An antibody Fv against a TerB family protein

The target was a TerB family tellurite resistance protein from Pedobacter, possibly a single domain of it.

Target sequence: MKLSQLKSFLEQKLELENFRKNIDKEVADYKKQLPKKGASSEVFLEADTDLYLTKPHLSELCNHYLNNGLSADELYYIVDALLLSENVAFENEKLLELTETMTDPYVNGPVTKLVVRKVLDYCLS

The site ran from Lys37 to Tyr52 and from Leu82 to Leu96, a surface of loops flanked by helices and strands, with exposed backbone, acidic groups and hydrophobic patches. The binder was an antibody Fv, numbered sequentially along each chain. Below, its residues are marked heavy or light, and unmarked residues belong to the target.

Starting design: VH: QVQLQQSGAELVRPGTSVKISCKASGYDLTFLPFGWVKQRPGHGLEWIGDIILSSGKTNYNEKFKGKATLTADTSSSTAYMQLSSLTSEDSAVYFCATGRKAFRYWGQGTTLTVSS VL: DIQMTQSSSSFSVSLGDRTTITCKASEDIKYNVAWFQQKPGNAPRLLISGRISGQTGVPSRFSGSGSGKDYTLSITSLQTEDVATYYCQQYYSSPLTFGGGTKLEIK

This is the structural model for those sequences.
Amino acid sequence: MKLSQLKSFLEQKLELENFRKNIDKEVADYKKQLPKKGASSEVFLEADTDLYLTKPHLSELCNHYLNNGLSADELYYIVDALLLSENVAFENEKLLELTETMTDPYVNGPVTKLVVRKVLDYCLS
Amino acid sequence: QVQLQQSGAELVRPGTSVKISCKASGYDLTFLPFGWVKQRPGHGLEWIGDIILSSGKTNYNEKFKGKATLTADTSSSTAYMQLSSLTSEDSAVYFCATGRKAFRYWGQGTTLTVSS
Amino acid sequence: DIQMTQSSSSFSVSLGDRTTITCKASEDIKYNVAWFQQKPGNAPRLLISGRISGQTGVPSRFSGSGSGKDYTLSITSLQTEDVATYYCQQYYSSPLTFGGGTKLEIK
């Protein structure tokens, strides 16, 4: 996945189904890693641009999950990419903390719509 | 876009103290750790510690406890490192750096010369 | 403390060749590794962090690999601007530690 593609998706310049197609093989490989205890999840991100992540960006991501456009595994993959890349800056600490709650199911438990809704409510406030 | 600007070179005598600054500009980075790194010829890179500007929370390499004191001014987005009881072993280039996990952004370095 | 060991202090390599720089951690660092390039008179420059390929302005000929304790920086099709010292660094646990560096030279 390229960071420029993810940025375009979060900025509504790349349609959901086109973005999902771009990452479908990577997400499939990522899913295979999730059940393995002690294995690191593989995220293939080319950091070809910078992204300043704001409340509108994160709200777009939340809405796609809440509307059943993205699966939990796709959400985990996208959120991991945002958190692992040093080319992604977060608007503030609270946004970073809330982003962290939407991945790493071994630490946070499986993501729920309640968790994602709380993140969206913050982004809309 | 993000820049870390360090204070200029210092020439000081043994037994004195020095305070080096690192000012961040661009995005708000005050919630990230600002690390300090020592480099001497033939000694590679040593991590001294870090400070989160917004909270003042510090984390020190045990090797540098008592030598280095990290402070911050959140309103000016500036990290400070004070080095005390200076010896020739403290002569080095000192870098500040920041990022979420790895050091994405680096200052230009501050050369410290401790001369008798 | 986690020691990071770069077994070679220098390499001489021909232009256009592929080279690898290795780094061994004293314990499993779970891919929490960074690679830096440093040229004389400059600050270190982040090339690779963890499993993320490339930073803005870093050529695609740089790639990282590894697992557990053993990590590798690969440079394909070596260019003259790649003459530098390369450091690995772990950010798995405090204190953060760097490898001793590997100087890359052109034959």

All structures and binding effects here were model predictions, and experiments might show otherwise. At the start, heavy CDR-H3 gathered around Glu86, heavy CDR-H1 rested on Tyr52, Ala89 and Leu96, and light CDR-L2 ran alongside Ser41 to Ala47.

The first design swapped heavy glycine 99 to leucine, light arginine 51 to tyrosine and light serine 53 to glycine. It greatly underperformed the start in silico. No reliable pose emerged. Light Arg51 had formed a salt bridge with Glu42, which tyrosine cannot do, and light Ser53 had hydrogen-bonded to the backbone of Leu45 and Ala47. Leucine may also have crowded Glu86, though the swaps could not be judged separately.

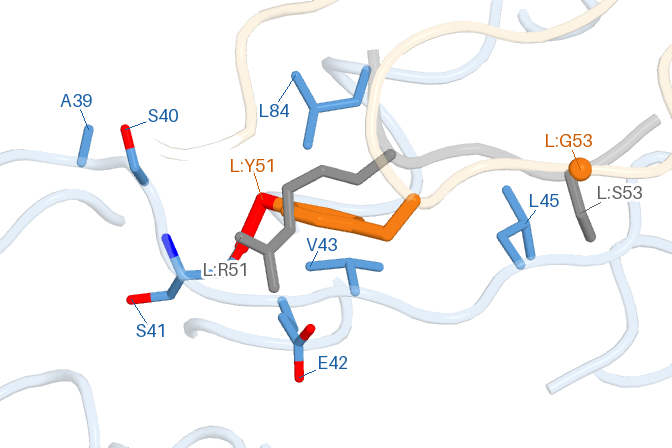
Light arginine 51 to tyrosine and serine 53 to glycine near Ser41, Glu42 and Leu45, with old side chains gray, new ones orange and target residues blue. Dashes in these pictures mark polar contacts in a single prediction; some don't hold up in repeat predictions, and the text doesn't count them.

The second design changed heavy arginine 100 to lysine, heavy alanine 102 to serine and light glutamine 55 to serine. It was expected to be a stronger binder and became the running best. Heavy Lys100 still bonded to the backbone of Leu82, Ser85 and Val88 and lay against Leu83 and Phe90, while giving up the bond to Leu83 and contact with Leu96. Lysine plausibly suited this niche by offering a charged tip to carbonyls and a hydrocarbon stem to nonpolar neighbours. Heavy Ser102 kept the backbone bond to Glu86, and light Ser55 gained a hydrogen bond to Asn87.

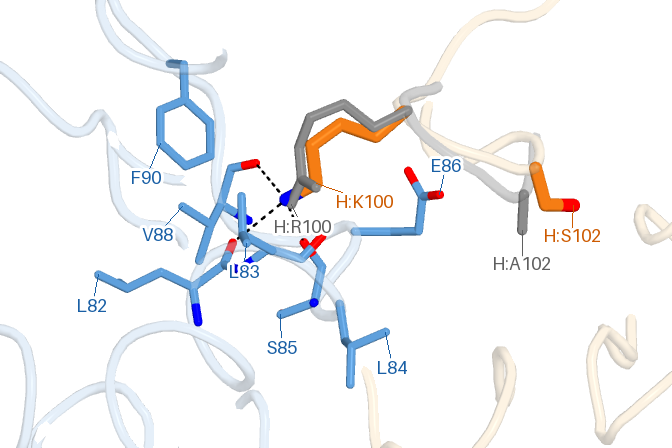
Heavy arginine 100 to lysine and alanine 102 to serine beside Leu82, Leu83, Glu86 and Phe90.

Next came heavy glycine 99 to aspartate, heavy arginine 104 to lysine, light isoleucine 52 to proline and light serine 53 to threonine. This design fell far below the running best in silico. It could not be placed with confidence. Aspartate may have been repelled by Glu86, and proline may have distorted the loop where light Ile52 had nestled against Leu45 and Leu84.

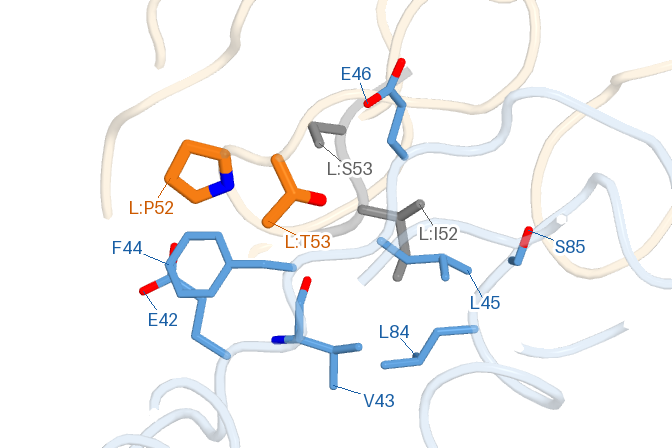
Light isoleucine 52 to proline and serine 53 to threonine, laid onto the earlier pose near Leu45 and Leu84.

The fourth design made its swaps in the light chain: lysine 30 to glutamate, asparagine 32 to lysine, arginine 51 to histidine and serine 53 to threonine. It outperformed the running best in silico and replaced it. Light Arg51 had by then merely leaned on Glu42, whereas light His51 set its ring against Phe44. Light Thr53 bonded to the backbone of Ala47 as well as Leu45. Light Glu30 only grazed Lys37 and light Lys32 had no lasting partner, so the gain more likely arose in CDR-L2.

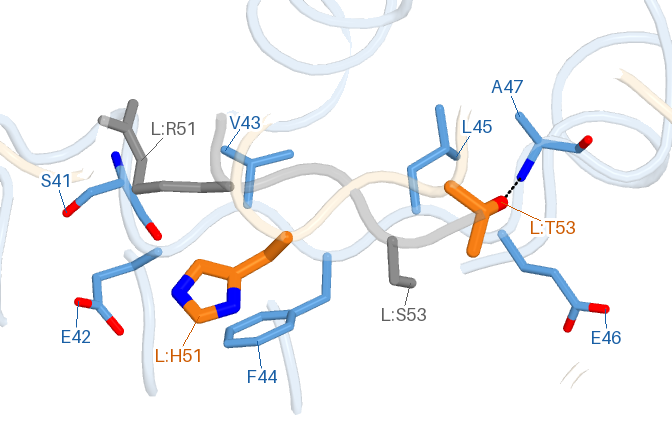
Light arginine 51 to histidine and serine 53 to threonine along Glu42, Phe44, Leu45 and Ala47.

With heavy tyrosine 27 to tryptophan and heavy serine 102 to valine, the fifth design was expected to be a much weaker binder. Heavy Trp27 spread beyond Tyr52 and Ala89 to Asp50 and Leu51, and heavy Val102 added packing on Glu86. Light Thr53 lost its bond to Ala47, though light Thr56 picked one up. These contacts did not explain so large a drop.

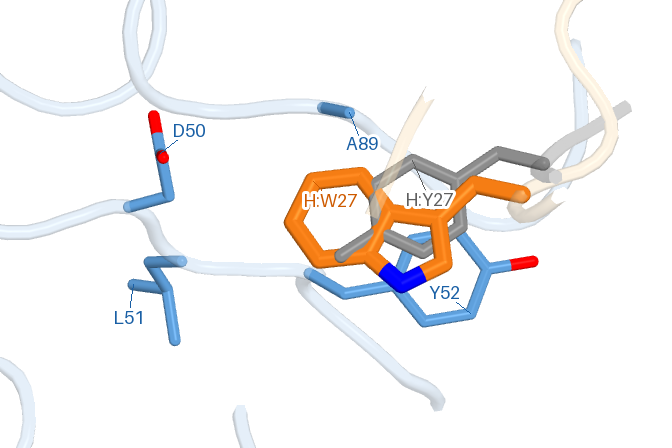
Heavy tyrosine 27 to tryptophan beside Asp50, Leu51, Tyr52 and Ala89.

The sixth design paired heavy arginine 104 to glycine with light histidine 51 to arginine, and underperformed in silico. Glycine gave up a salt bridge with Asp50, a hydrogen bond to Asn87 and packing on Glu86, although heavy Tyr105 now bonded to the Glu86 backbone. Light Arg51 only skimmed Ser41 to Phe44, where the histidine ring had sat firmly. Either loss could have been responsible.

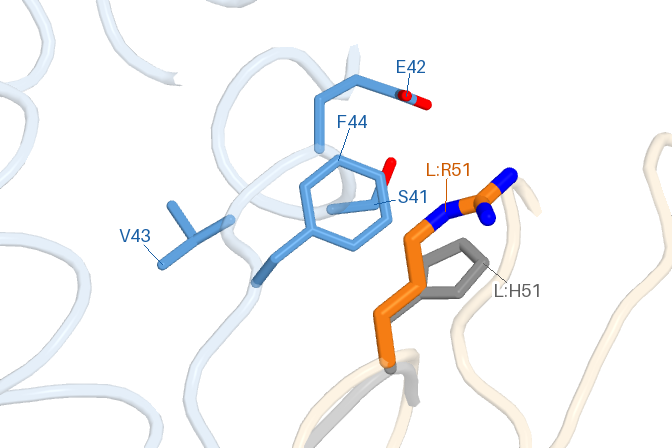
Light histidine 51 to arginine beside Ser41, Glu42, Val43 and Phe44.

Heavy serine 102 to arginine, heavy arginine 104 to tyrosine and light glutamate 30 to leucine made up the seventh design, which was expected to be a far weaker binder. The Fv adopted a different pose. Heavy Arg102 lost the backbone bond to Glu86, heavy Tyr104 bonded to Glu86 but left Asp50, and light Leu30 brushed distant Val107. A long side chain at heavy 102 may not have fitted the original arrangement.

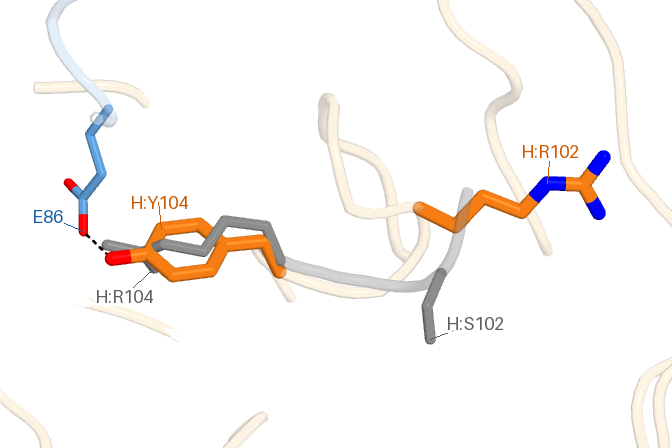
Heavy arginine 104 to tyrosine and serine 102 to arginine near Glu86, with the old binder laid onto the new pose.

In the eighth design, heavy phenylalanine 31 went to valine and heavy lysine 101 to proline. It underperformed badly in silico. No dependable pose was found. Valine was probably too small to replace a ring covering Phe90, Asn92, Glu93 and Leu96, and proline lacks the amide hydrogen that heavy Lys101 presumably offered to Glu86.

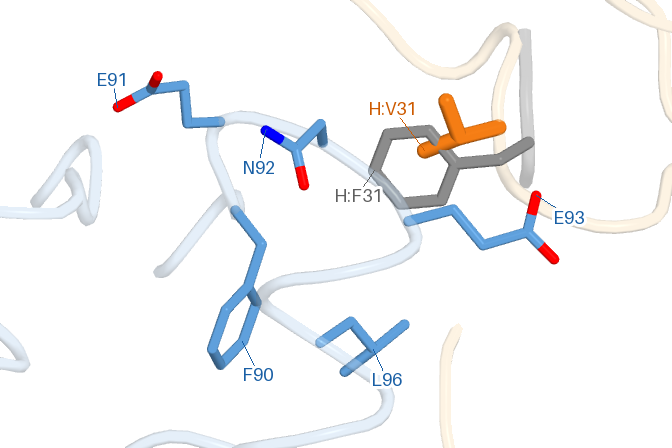
Heavy phenylalanine 31 to valine near Phe90, Asn92, Glu93 and Leu96.

The ninth design combined heavy leucine 32 to isoleucine with heavy arginine 104 to glycine. Expected to be a stronger binder, it took over as the running best. Heavy Ile32 just reached Leu96, and glycine again surrendered the bonds to Asp50 and Asn87. Meanwhile heavy Lys101 settled against Leu84 and light His51 gained a backbone bond with Leu45, perhaps because the loops seated more closely. The salt bridge was thus dispensable, which cast suspicion on light Arg51 in the sixth design.

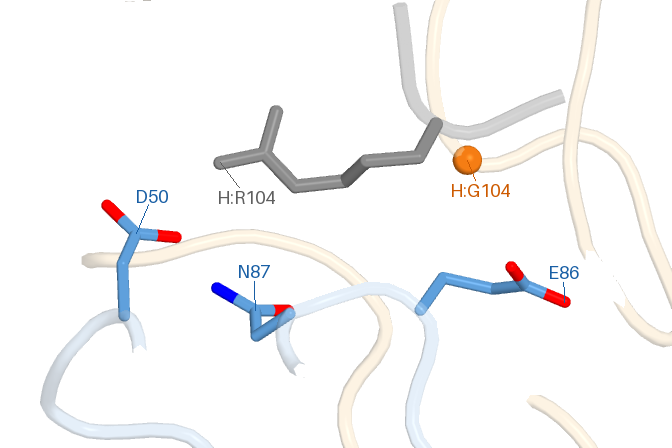
Heavy arginine 104 to glycine near Asp50, Glu86 and Asn87.

Swapping heavy tyrosine 27 to leucine and light isoleucine 52 to valine gave the tenth design, expected to be a much weaker binder. The pose changed. Heavy Leu27 still met Tyr52 and Ala89, but light Val52 left Leu45 and Ser85 for Val43 and Asp80, keeping only Leu84. The smaller side chains may have filled their places too loosely to fix the orientation.

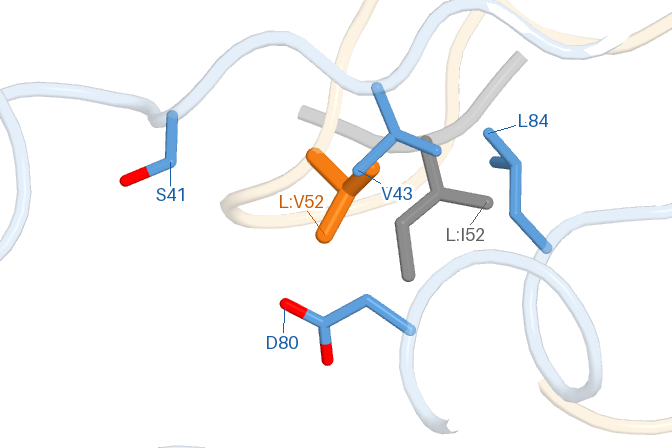
Light isoleucine 52 to valine near Val43, Asp80 and Leu84, with the old binder laid onto the new pose.

The eleventh design carried heavy glycine 99 to proline, light tyrosine 31 to arginine, light histidine 51 to lysine and light glycine 54 to arginine. In silico it underperformed by a wide margin. Its placement was uncertain. The ring against Phe44 was gone, and both glycines had lain close to Glu86, where there may have been little room. Every replacement of heavy Gly99 had now coincided with loss of the pose, though always alongside other swaps.

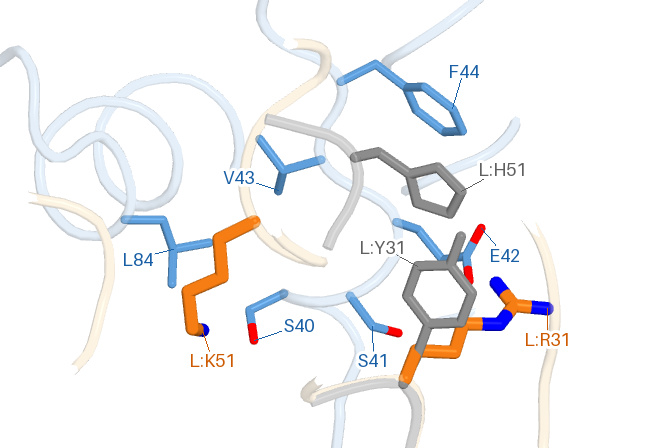
Light histidine 51 to lysine and tyrosine 31 to arginine, laid onto the earlier pose near Ser41, Glu42 and Phe44.

Light threonine 53 to proline and light serine 55 to arginine left the twelfth design far behind the running best in silico. Light Arg55 made a salt bridge with Asp50, but light Pro53 lost the backbone bonds to Leu45 and Ala47, and light His51 also let go of Leu45. Proline cannot donate a backbone hydrogen bond, and the broken pairing probably outweighed the new charge contact.

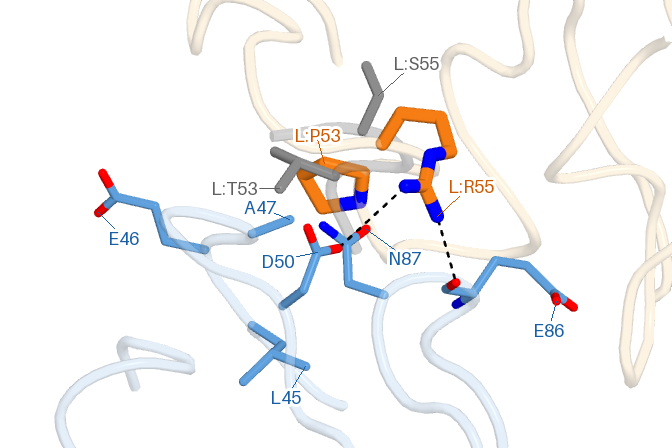
Light threonine 53 to proline and serine 55 to arginine near Leu45, Ala47 and Asp50.

The thirteenth design changed heavy tyrosine 105 to arginine, light tyrosine 31 to tryptophan and light threonine 56 to methionine. It outperformed the running best in silico and was carried forward. Light Met56 traded the hydrogen bond to Asp50 for packing on Glu86 and Asn87, holding Asn87 through its backbone. Heavy Arg105 kept the bond to the Glu86 backbone and brought positive charge toward an acidic surface, while light Trp31, like the tyrosine, scarcely met Ser41. Light His51 gained a bond to the Ser41 backbone, and light Thr53 now paired backbone to backbone with Ala47. No single swap could be credited.

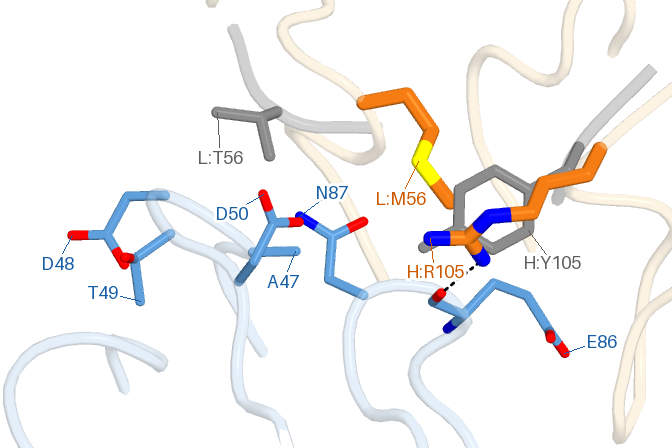
Light threonine 56 to methionine and heavy tyrosine 105 to arginine near Asp50, Glu86 and Asn87.

The fourteenth design swapped light lysine 32 to arginine and light histidine 51 to arginine, and was expected to be a weaker binder. Light Arg32 preserved the hydrogen bond that lysine had by then formed with Ser40. Light Arg51 kept the histidine's contacts and added a salt bridge with Glu42, but light Met56 lost its packing on Asn87. The contacts gave no clear reason for the decline.

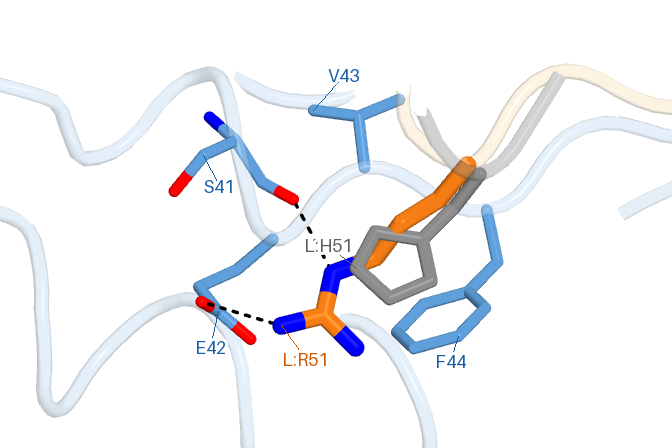
Light histidine 51 to arginine beside Ser41, Glu42 and Phe44.

The thirteenth design was therefore the best overall, with a confidently modelled interface, and was expected to be a far stronger binder than the start. It had accumulated heavy Ile32, Lys100, Ser102, Gly104 and Arg105, and light Glu30, Trp31, Lys32, His51, Thr53, Ser55 and Met56.

Final design: VH: QVQLQQSGAELVRPGTSVKISCKASGYDLTFIPFGWVKQRPGHGLEWIGDIILSSGKTNYNEKFKGKATLTADTSSSTAYMQLSSLTSEDSAVYFCATGKKSFGRWGQGTTLTVSS VL: DIQMTQSSSSFSVSLGDRTTITCKASEDIEWKVAWFQQKPGNAPRLLISGHITGSMGVPSRFSGSGSGKDYTLSITSLQTEDVATYYCQQYYSSPLTFGGGTKLEIK

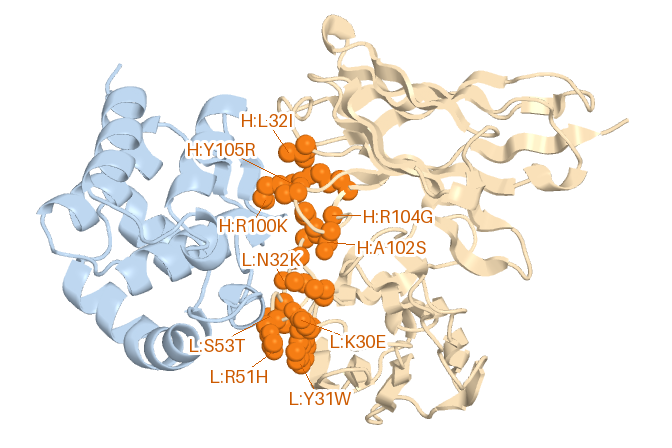
The final complex, with the target pale blue, the binder pale orange and side chains that differ from the start as orange spheres.

For this target, the predictions favored backbone hydrogen bonds supported by well-fitted packing, although every swap was judged in combination. Glu86 was the hub, held by the backbone of heavy 100 to 102, with lysine at heavy 100 reaching Leu83 and Phe90, a small residue at heavy 102 and glycine at heavy 99. Heavy Tyr27 and Phe31 supplied aromatic cover at Tyr52 and Leu96. In the light chain, the preferred residues were histidine at 51 against Phe44, isoleucine at 52 against Leu45 and Leu84, threonine at 53 paired with the target backbone, and methionine at 56 over Glu86 and Asn87. The predictions argued against prolines in the contact loops, bulk at heavy 99 or 102, resizing the hydrophobic anchors, and pursuing salt bridges to Glu42 or Asp50 at the expense of fit.